# Reshaping an antibody against a BMC domain protein

Our target was a BMC domain-containing protein from Bacillota, a member of the family that builds bacterial microcompartment shells. The site spanned helices, strands and loops, mixing charged and polar side chains with hydrophobic ones.

Here is the target: MLNCELIHNPSPGSLQILKRKIHDRELAAYLETHRVEAVGLIQGQLAKILVAADIAEKVANVMVTEIAGSCPQHITMIAVFGSTSAVKVAIEAVQKRG

And here is the starting antibody Fv: VH: EVQLVESGGGLVQPGRSLKLSCLASGSTFGIFVMKWIRQAPGKGLEWVASIDSKGDNTYYADTVKGRFTISRDNARNTLYLQMTSLRSEDTALYYCAAEKISSRLVYNLFWGPGTVVTVSS VL: EIVLTQSPTTMAASPGEKVTLNCLASSSVSVITWYQQKSGASPKLWIYGTSKLASGVPNRFSGSGSGTSYSLAISSMEAEDVATYYCLHMSSSGSWTFGAGTKLELK

Computed backbone of the complex, before any changes:
């Protein structure tokens, strides 16, 4: 089961929390050069999360990265960044899981 | 891929108004951040305005703020630039651009061929 | 508001010469992007993230810099490199600023 959440027009504070948990340097460059319209958060077991990341990148014009967490039990989270419409398309495709 | 075609350019007198349109071909128009970028004859590139994918947020260069309005109609796959109080320094080739953030972090713009605006007495 | 100053305004280089184009920001920035524009064509993304080459850009190109001082370099000039090169600052607030460009010509 994947837990999906959407943040529309994320606040500066929420972006700072997310930025500290992102180790991907390319996504950091994206955050420095773009205003973030939306963030999709998708959490679940590692195998399902890897599938979700692949689906999201294939179906929408989005940036996908892992969010570092404190849980070592193979529960992980990815963040999906892009336009509100692109992030919604990505989340819907992940939820439908074809 | 998105293909962009601008229209609505022409010769106008200072102080007058002109509305540019940019028609997009492709099923994904509504997910792109759209931009107007201009280039005066023999001069460099100048960003004019941007609009987010839903049209909720707009951004303008200081040189056009208060005079130009960017808007979009996602149902018609069309981007607009309403220009008012035109000045001679607004004379330029106006490009419509769609921002693609493709996989592997390659930032690119899809550009139209541009439409010419000439502001002259 | 960030102002980008590109130098030189125009440069000529012979085939095989090393070329360096400069971009100076009015205050410190974290990332500079470069565009190439050939006469009569739309601009093309050339270097992003300060130092990363866009798809299809030859390896003779490089980007570097930090703070206020950035550069685009060509290790060995070729005829196809004749173009105008623009540096660009993209702000996370949504605004863009281009430099005035450096026109690179074949000597």
């Amino acid at each position: 089961m994947l837990n999906c959440e959407l943040i529309h027009n994320p606040s500066p504070g929420s972006l700072q929390i997310l930025k500290r948990k992102i180790h991907d340097r390319e996504l950091a460059a994206y955050l420095e050069t773009h205003r973030v319209e939306a963030v999709g958060l998708i959490q679940g077991q590692l195998a399902k999360i890897l599938v979700a990341a692949d689906i999201a990148e294939k179906v929408a014009n989005v940036m996908v990265t892992e969010i570092a967490g404190s849980c070592p039990q193979h529960i992980t989270m990815i963040a999906v960044f892009g336009s509100t419409s692109a992030v919604k398309v990505a989340i819907e495709a992940v939820q439908k899981r074809g | 891929e998105v293909q962009l075609v601008e229209s609505g350019g022409g010769l106008v007198q200072p102080g007058r108004s002109l509305k540019l349109s940019c028609l997009a071909s492709g099923s994904t128009f509504g997910i792109f951040v759209m931009k107007w970028i201009r280039q005066a004859p023999g001069k460099g590139l100048e960003w004019v305005a941007s609009i987010d994918s839903k049209g909720d947020n707009t951004y303008y260069a200081d040189t056009v703020k208060g005079r130009f309005t960017i808007s979009r109609d996602n149902a018609r796959n069309t981007l607009y630039l309403q220009m008012t109080s035109l000045r001679s320094e607004d004379t330029a080739l106006y490009y419509c651009a769609a921002e693609k953030i493709s996989s592997r972090l390659v930032y690119n713009l899809f550009w139209g061929p541009g439409t010419v605006v000439t502001v002259s007495s | 508001e960030i102002v980008l100053t590109q130098s030189p305004t125009t440069m000529a280089a012979s085939p095989g010469e090393k070329v360096t184009l400069n971009c100076l920001a009015s205050s410190s920035v974290s990332v500079i992007t470069w565009y190439q524009q050939k006469s009569g064509a739309s601009p093309k993304l050339w270097i992003y993230g300060t130092s990363k080459l866009a798809s299809g850009v030859p390896n003779r190109f490089s980007g570097s810099g930090s703070g206020t001082s950035y550069s685009l370099a060509i290790s060995s000039m070729e005829a196809e490199d004749v173009a105008t090169y623009y540096c660009l600052h993209m702000s996370s607030s949504g605004s863009w600023t281009f430099g005035a460009g450096t026109k690179l010509e074949l000597k």

Numbering runs sequentially along each chain, and antibody residues are marked heavy or light. Every structure and outcome here was a prediction, with no affinity measurement behind it. Each variant was made from, and compared with, the best design so far, the incumbent.

## Heavy I101→K and light S91→R

Heavy I101→K with light S91→R seemed to hurt predicted binding. Heavy I101, in CDR-H3, had hydrogen-bonded through its backbone to target N61, while light S91, in CDR-L3, had grazed target E32, T33 and H34. The variant could not be placed reliably, so we can only suspect that long, positive side chains fitted poorly.

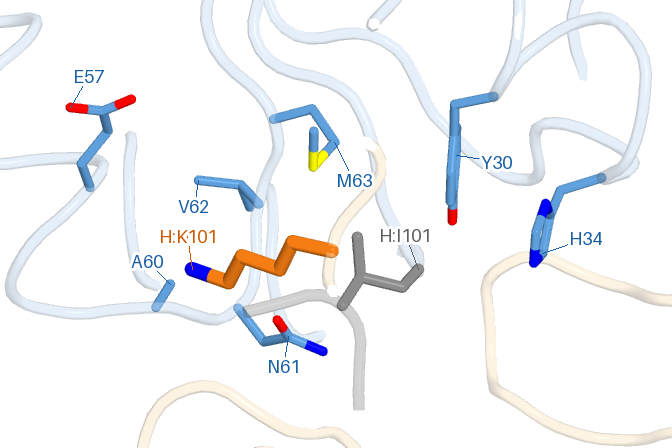
Heavy I101→K near target Y30, N61 and M63, with the old side chain gray, the new one orange and target residues blue. In every panel, a dashed line is a polar contact in that particular model; the text follows the consensus of the predictions, so the two can differ.

## Heavy N57→E and Y107→W

For heavy N57→E with Y107→W, the computed effect on binding was a decrease. Heavy N57 had only brushed target N9 and R35, but heavy Y107 had rested against target Y30 and H34, hydrogen-bonding to the former's backbone. Tryptophan is bulkier and lacks the hydroxyl, a possible cause, although no dependable structure emerged.

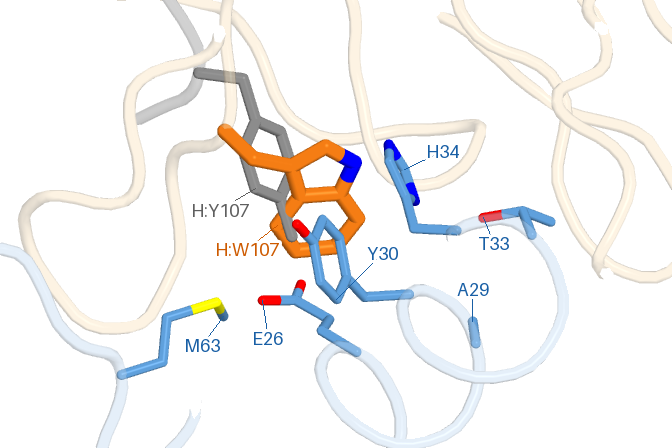
Heavy Y107→W beside target Y30, T33 and H34.

## Heavy K100→H and S102→H, light S92→Q

Swapped into the incumbent, heavy K100→H and S102→H with light S92→Q impaired modelled binding. Both heavy residues had skimmed target N61, and light S92 had lain loosely along target L31 through R35. Those faint contacts did not explain the loss, and the new arrangement was uncertain.

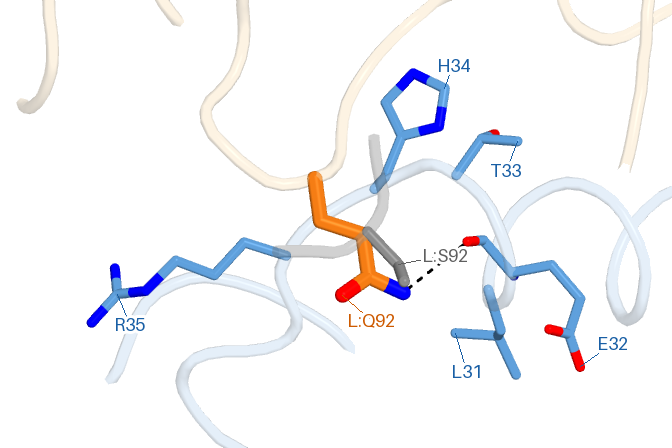
Light S92→Q alongside target L31 through R35.

## Heavy I31→P and S53→N

On this target, heavy I31→P with S53→N was a probable impairment, as computed. Heavy I31 had scarcely reached target N61, whereas heavy S53, in CDR-H2, had hydrogen-bonded to target E37 through backbone and side chain. No trustworthy placement followed. Asparagine may have spoiled that close fit, or proline may have bent CDR-H1.

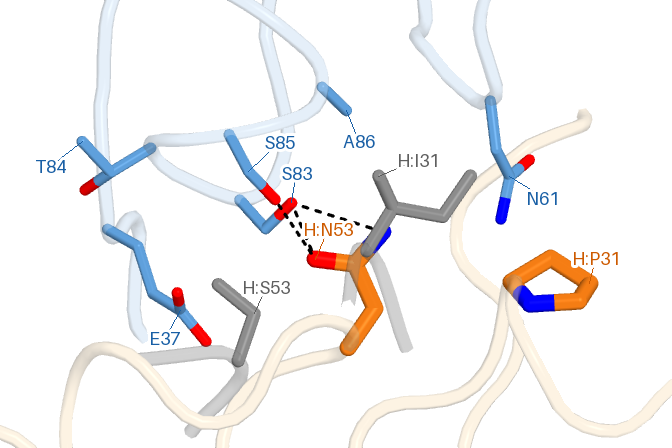
Heavy S53→N and I31→P with target E37, N61 and S83.

## Heavy I31→E and L105→M

Heavy I31→E with L105→M was predicted to give a probably better binder. Glutamate turned a glancing contact with target N61 into a hydrogen bond. Heavy L105 had leaned on target E26; the flexible methionine also reached target L27, Y30 and M63, a patch suited to a nonpolar chain. Elsewhere, heavy R104 gained a salt bridge with target E57. Either change could have been responsible, and both entered the new incumbent.

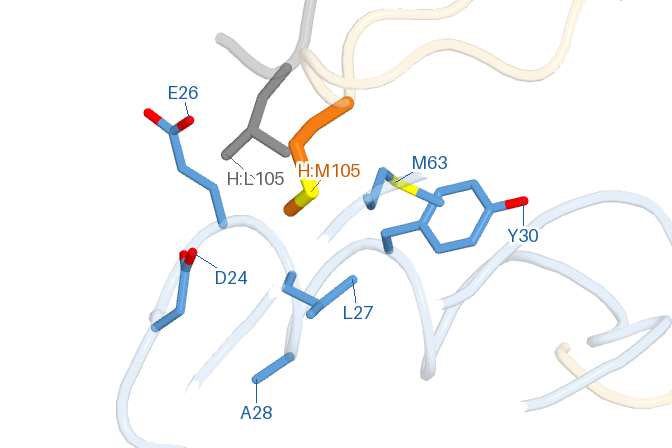
Heavy L105→M among target E26, L27, Y30 and M63.

## Heavy V33→T and light S91→T

Consider heavy V33→T with light S91→T. Predicted affinity was neither clearly raised nor lowered. Each threonine kept its predecessor's marginal contacts, the heavy one with target E37 and the light one with target E32 through H34. Heavy E31 lost its hydrogen bond to target N61, hinting that this bond was dispensable. The incumbent stayed.

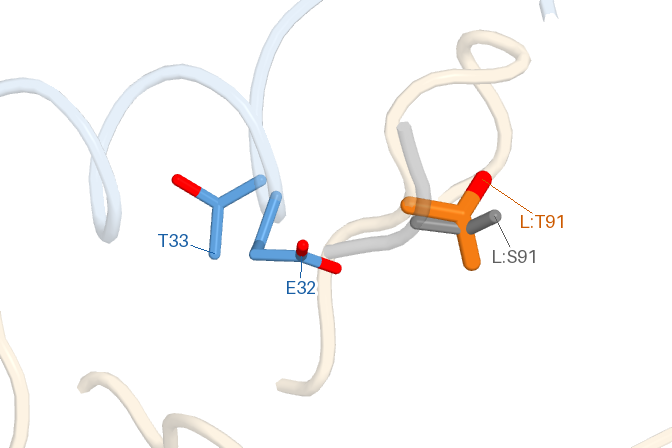
Light S91→T near target E32 and T33.

## Heavy S103→K and M105→L, light S92→I

Heavy S103→K and M105→L with light S92→I seemed to hurt predicted binding badly. Heavy S103 had merely grazed target V62 and M63, but heavy M105 had covered the hydrophobic patch, and light S92 by now sat against target E32, hydrogen-bonded backbone to backbone. Losing methionine's reach or crowding that backbone contact might have mattered; the variant's geometry remained unresolved.

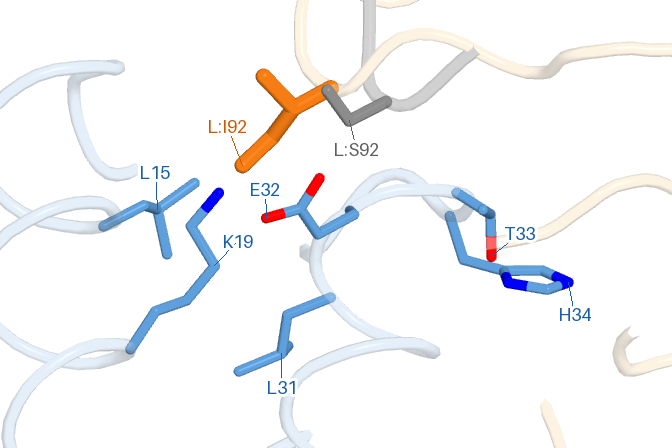
Light S92→I with target K19, L31 and E32.

## Heavy S103→Y and M105→R

For heavy S103→Y with M105→R, computed binding decreased. A bulky ring replaced the serine near target V62 and M63, and a charge replaced the methionine lying against target L27 and Y30. Either could have suited that surface poorly, but there was no reliable complex to inspect.

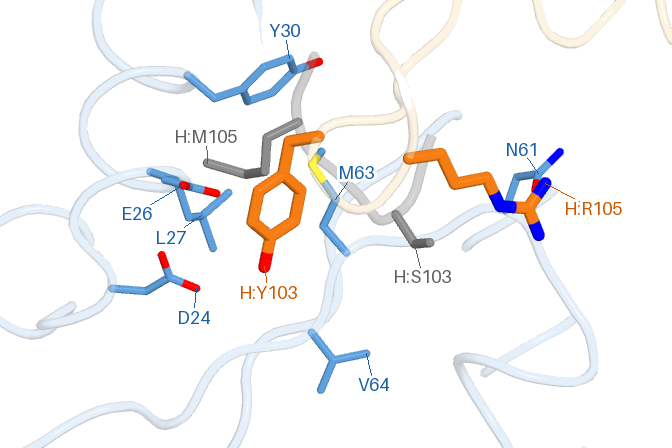
Heavy S103→Y and M105→R, laid onto the earlier design's pose, near target E26, Y30 and M63.

## Heavy E31→T and E99→Y, light M90→L

Introduced into the incumbent, heavy E31→T and E99→Y with light M90→L severely impaired modelled binding. Heavy E31 and E99 had hydrogen-bonded to target N61 and H34 respectively, and light M90 had pressed against target T33. Putting a large ring in place of the carboxylate facing histidine is one suspect, though the variant could not be positioned with confidence.

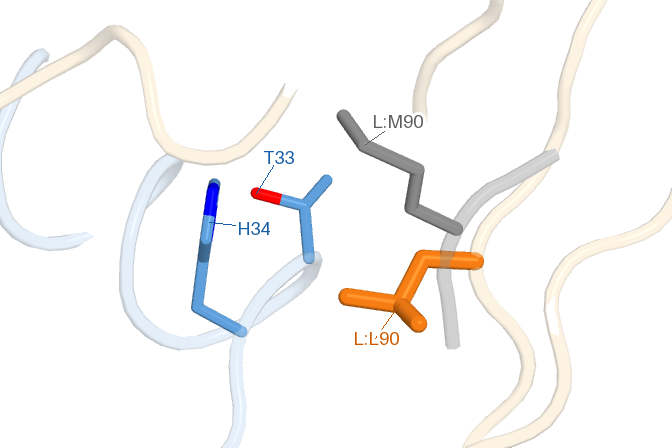
Light M90→L, laid onto the earlier design's pose, beside target T33 and H34.

## Heavy K54→E and L109→I

On this target, heavy K54→E with L109→I was computed as a probable improvement. Heavy K54 had rested on target T84, uncomfortably near the positive target K88. Glutamate removed that like-charge pairing and hydrogen-bonded to the backbone and side chain of target S85. Heavy position 109 made no lasting contact before or after, so the charge reversal is the likelier cause, though it was never isolated. Heavy E31 lost its bond to target N61, and heavy I101 its packing against target G82. Both changes were carried forward.

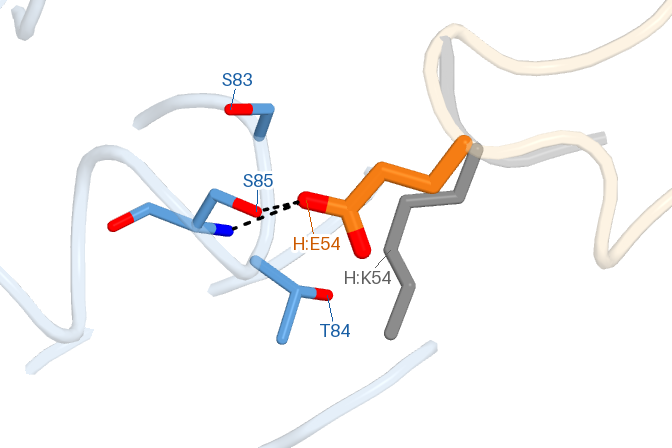
Heavy K54→E beside target S83, T84 and S85.

## Heavy S53→T and S103→G, light S92→R

Heavy S53→T and S103→G with light S92→R probably made a worse binder, according to the prediction. Threonine kept the hydrogen bonds to target E37 and added packing there and on target S83. Glycine gained a backbone bond to target N61, and light K52 settled against target E26. Light R92, however, lost the backbone bond to target E32 while still touching it. That loss, or a floppier CDR-H3, may have outweighed the gains.

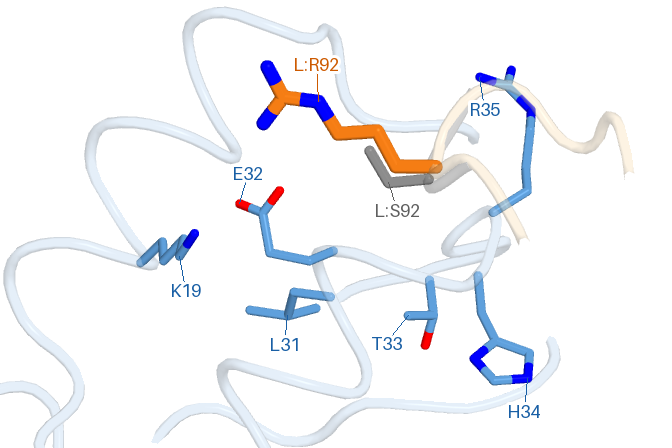
Light S92→R near target K19, E32 and R35.

## Heavy D56→E, I101→E and R104→M

Now consider heavy D56→E, I101→E and R104→M. Relative to the incumbent, expected affinity was sharply lowered. Heavy D56 had hydrogen-bonded to target H8, heavy I101 had nestled against target Y30 and M63, and heavy R104 had only just reached target E57. Burying a carboxylate against nonpolar side chains would be costly, but no credible structure tested that explanation.

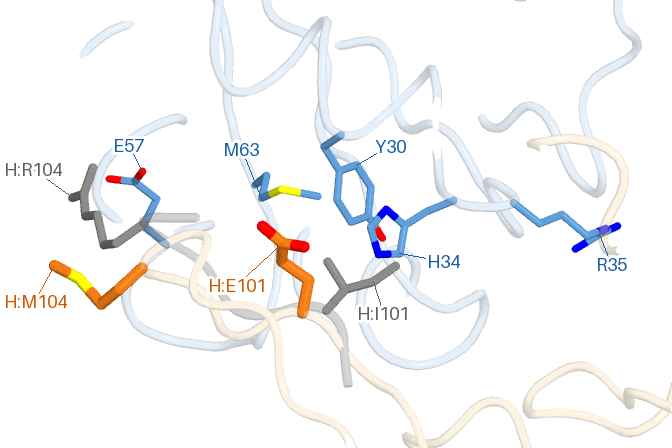
Heavy I101→E and R104→M with target Y30, E57 and M63.

## Light S91→I and S93→F

Light S91→I with S93→F seemed to do great harm to predicted binding. Light S91 had brushed target E32 and T33, and light S93 target R35. The new binding mode was unclear; perhaps large hydrophobic groups crowded this polar edge or distorted CDR-L3.

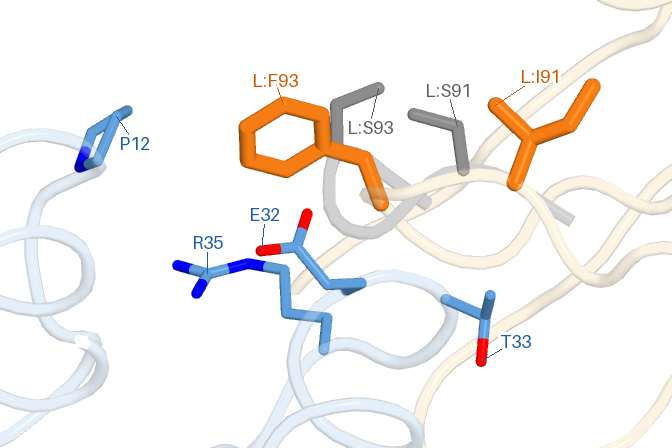
Light S93→F and S91→I near target E32, T33 and R35.

## Heavy I101→M and light S91→Q

For heavy I101→M with light S91→Q, the computed result was a decrease in binding. Methionine preserved the packing against target Y30 and M63 and added a backbone bond to target N61, while glutamine, like serine, hardly engaged the target. The contacts did not account for this outcome.

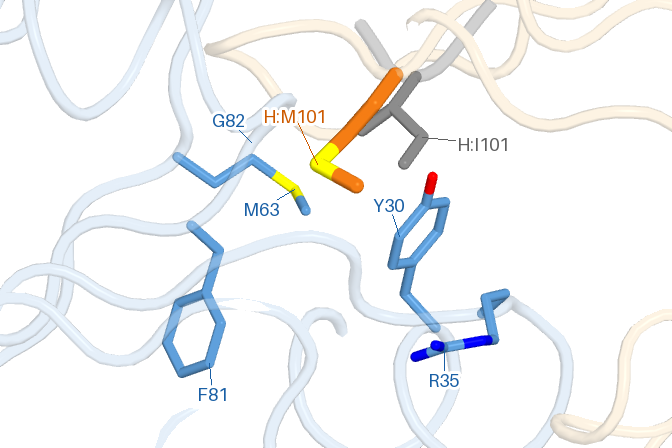
Heavy I101→M among target Y30, M63 and F81.

## Heavy V106→P, light S91→T and S93→G

Swapped into the incumbent, heavy V106→P with light S91→T and S93→G boosted modelled binding, and all were kept. Heavy position 106 had no stable target contact either way, light T91 grazed target E32 through H34, and light G93 still skimmed target R35.

The larger differences lay next door. Heavy I101 moved from target Y30 and M63 to target E37 and S83, heavy S102 gained a backbone bond to target Y30, and light S92 lost its packing against target E32. Proline restricts a backbone and glycine frees it, so the loops may have been reshaped, although no single change can claim the credit.

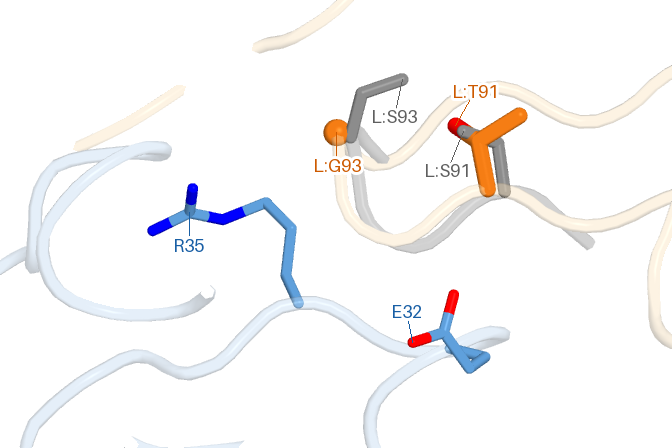
Light S91→T and S93→G near target E32 and R35.

## The resulting design

That variant was the best overall, predicted to bind far better than the start, with moderate confidence in its interface. It carried heavy I31→E, K54→E, L105→M, V106→P and L109→I, plus light S91→T and S93→G.

Here is its sequence: VH: EVQLVESGGGLVQPGRSLKLSCLASGSTFGEFVMKWIRQAPGKGLEWVASIDSEGDNTYYADTVKGRFTISRDNARNTLYLQMTSLRSEDTALYYCAAEKISSRMPYNIFWGPGTVVTVSS VL: EIVLTQSPTTMAASPGEKVTLNCLASSSVSVITWYQQKSGASPKLWIYGTSKLASGVPNRFSGSGSGTSYSLAISSMEAEDVATYYCLHMTSGGSWTFGAGTKLELK

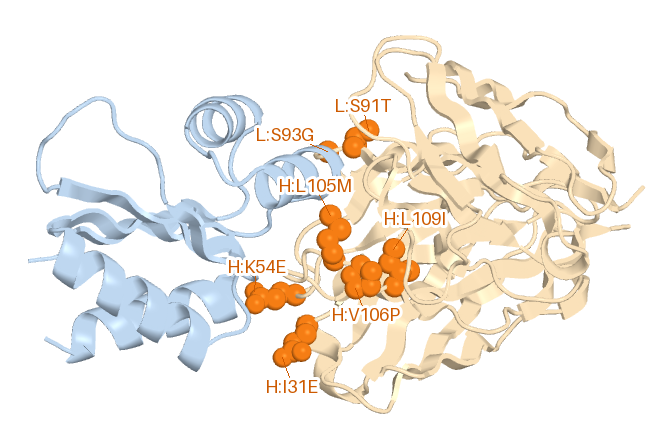
The whole final complex, with the target pale blue, the binder pale orange and side chains differing from the start as orange spheres.

So what did this target want? The predictions favored a polar, acidic CDR-H2: heavy S53 facing target E37, heavy E54 facing target S85, heavy D52 and Y59 holding target R35, and heavy D56 and N57 bonding to target H8 and N9.

In CDR-H3, they favored acidic heavy E99 and aromatic heavy Y107 at target H34, isoleucine at heavy 101, small heavy S102 against target N61 through M63, and positive heavy R104 pairing with target D24. Heavy M105 and P106 arrived with improvements, though neither was among the final contacts. Nonpolar light V31 and M90 covered target T33, light K52 paired with target E26, and light S92 bonded to the backbone of target E32.

The predictions disfavored variants with charge at heavy 101 or large side chains at light 91 through 93. Those changes always came in combination, so treat these warnings as inferences.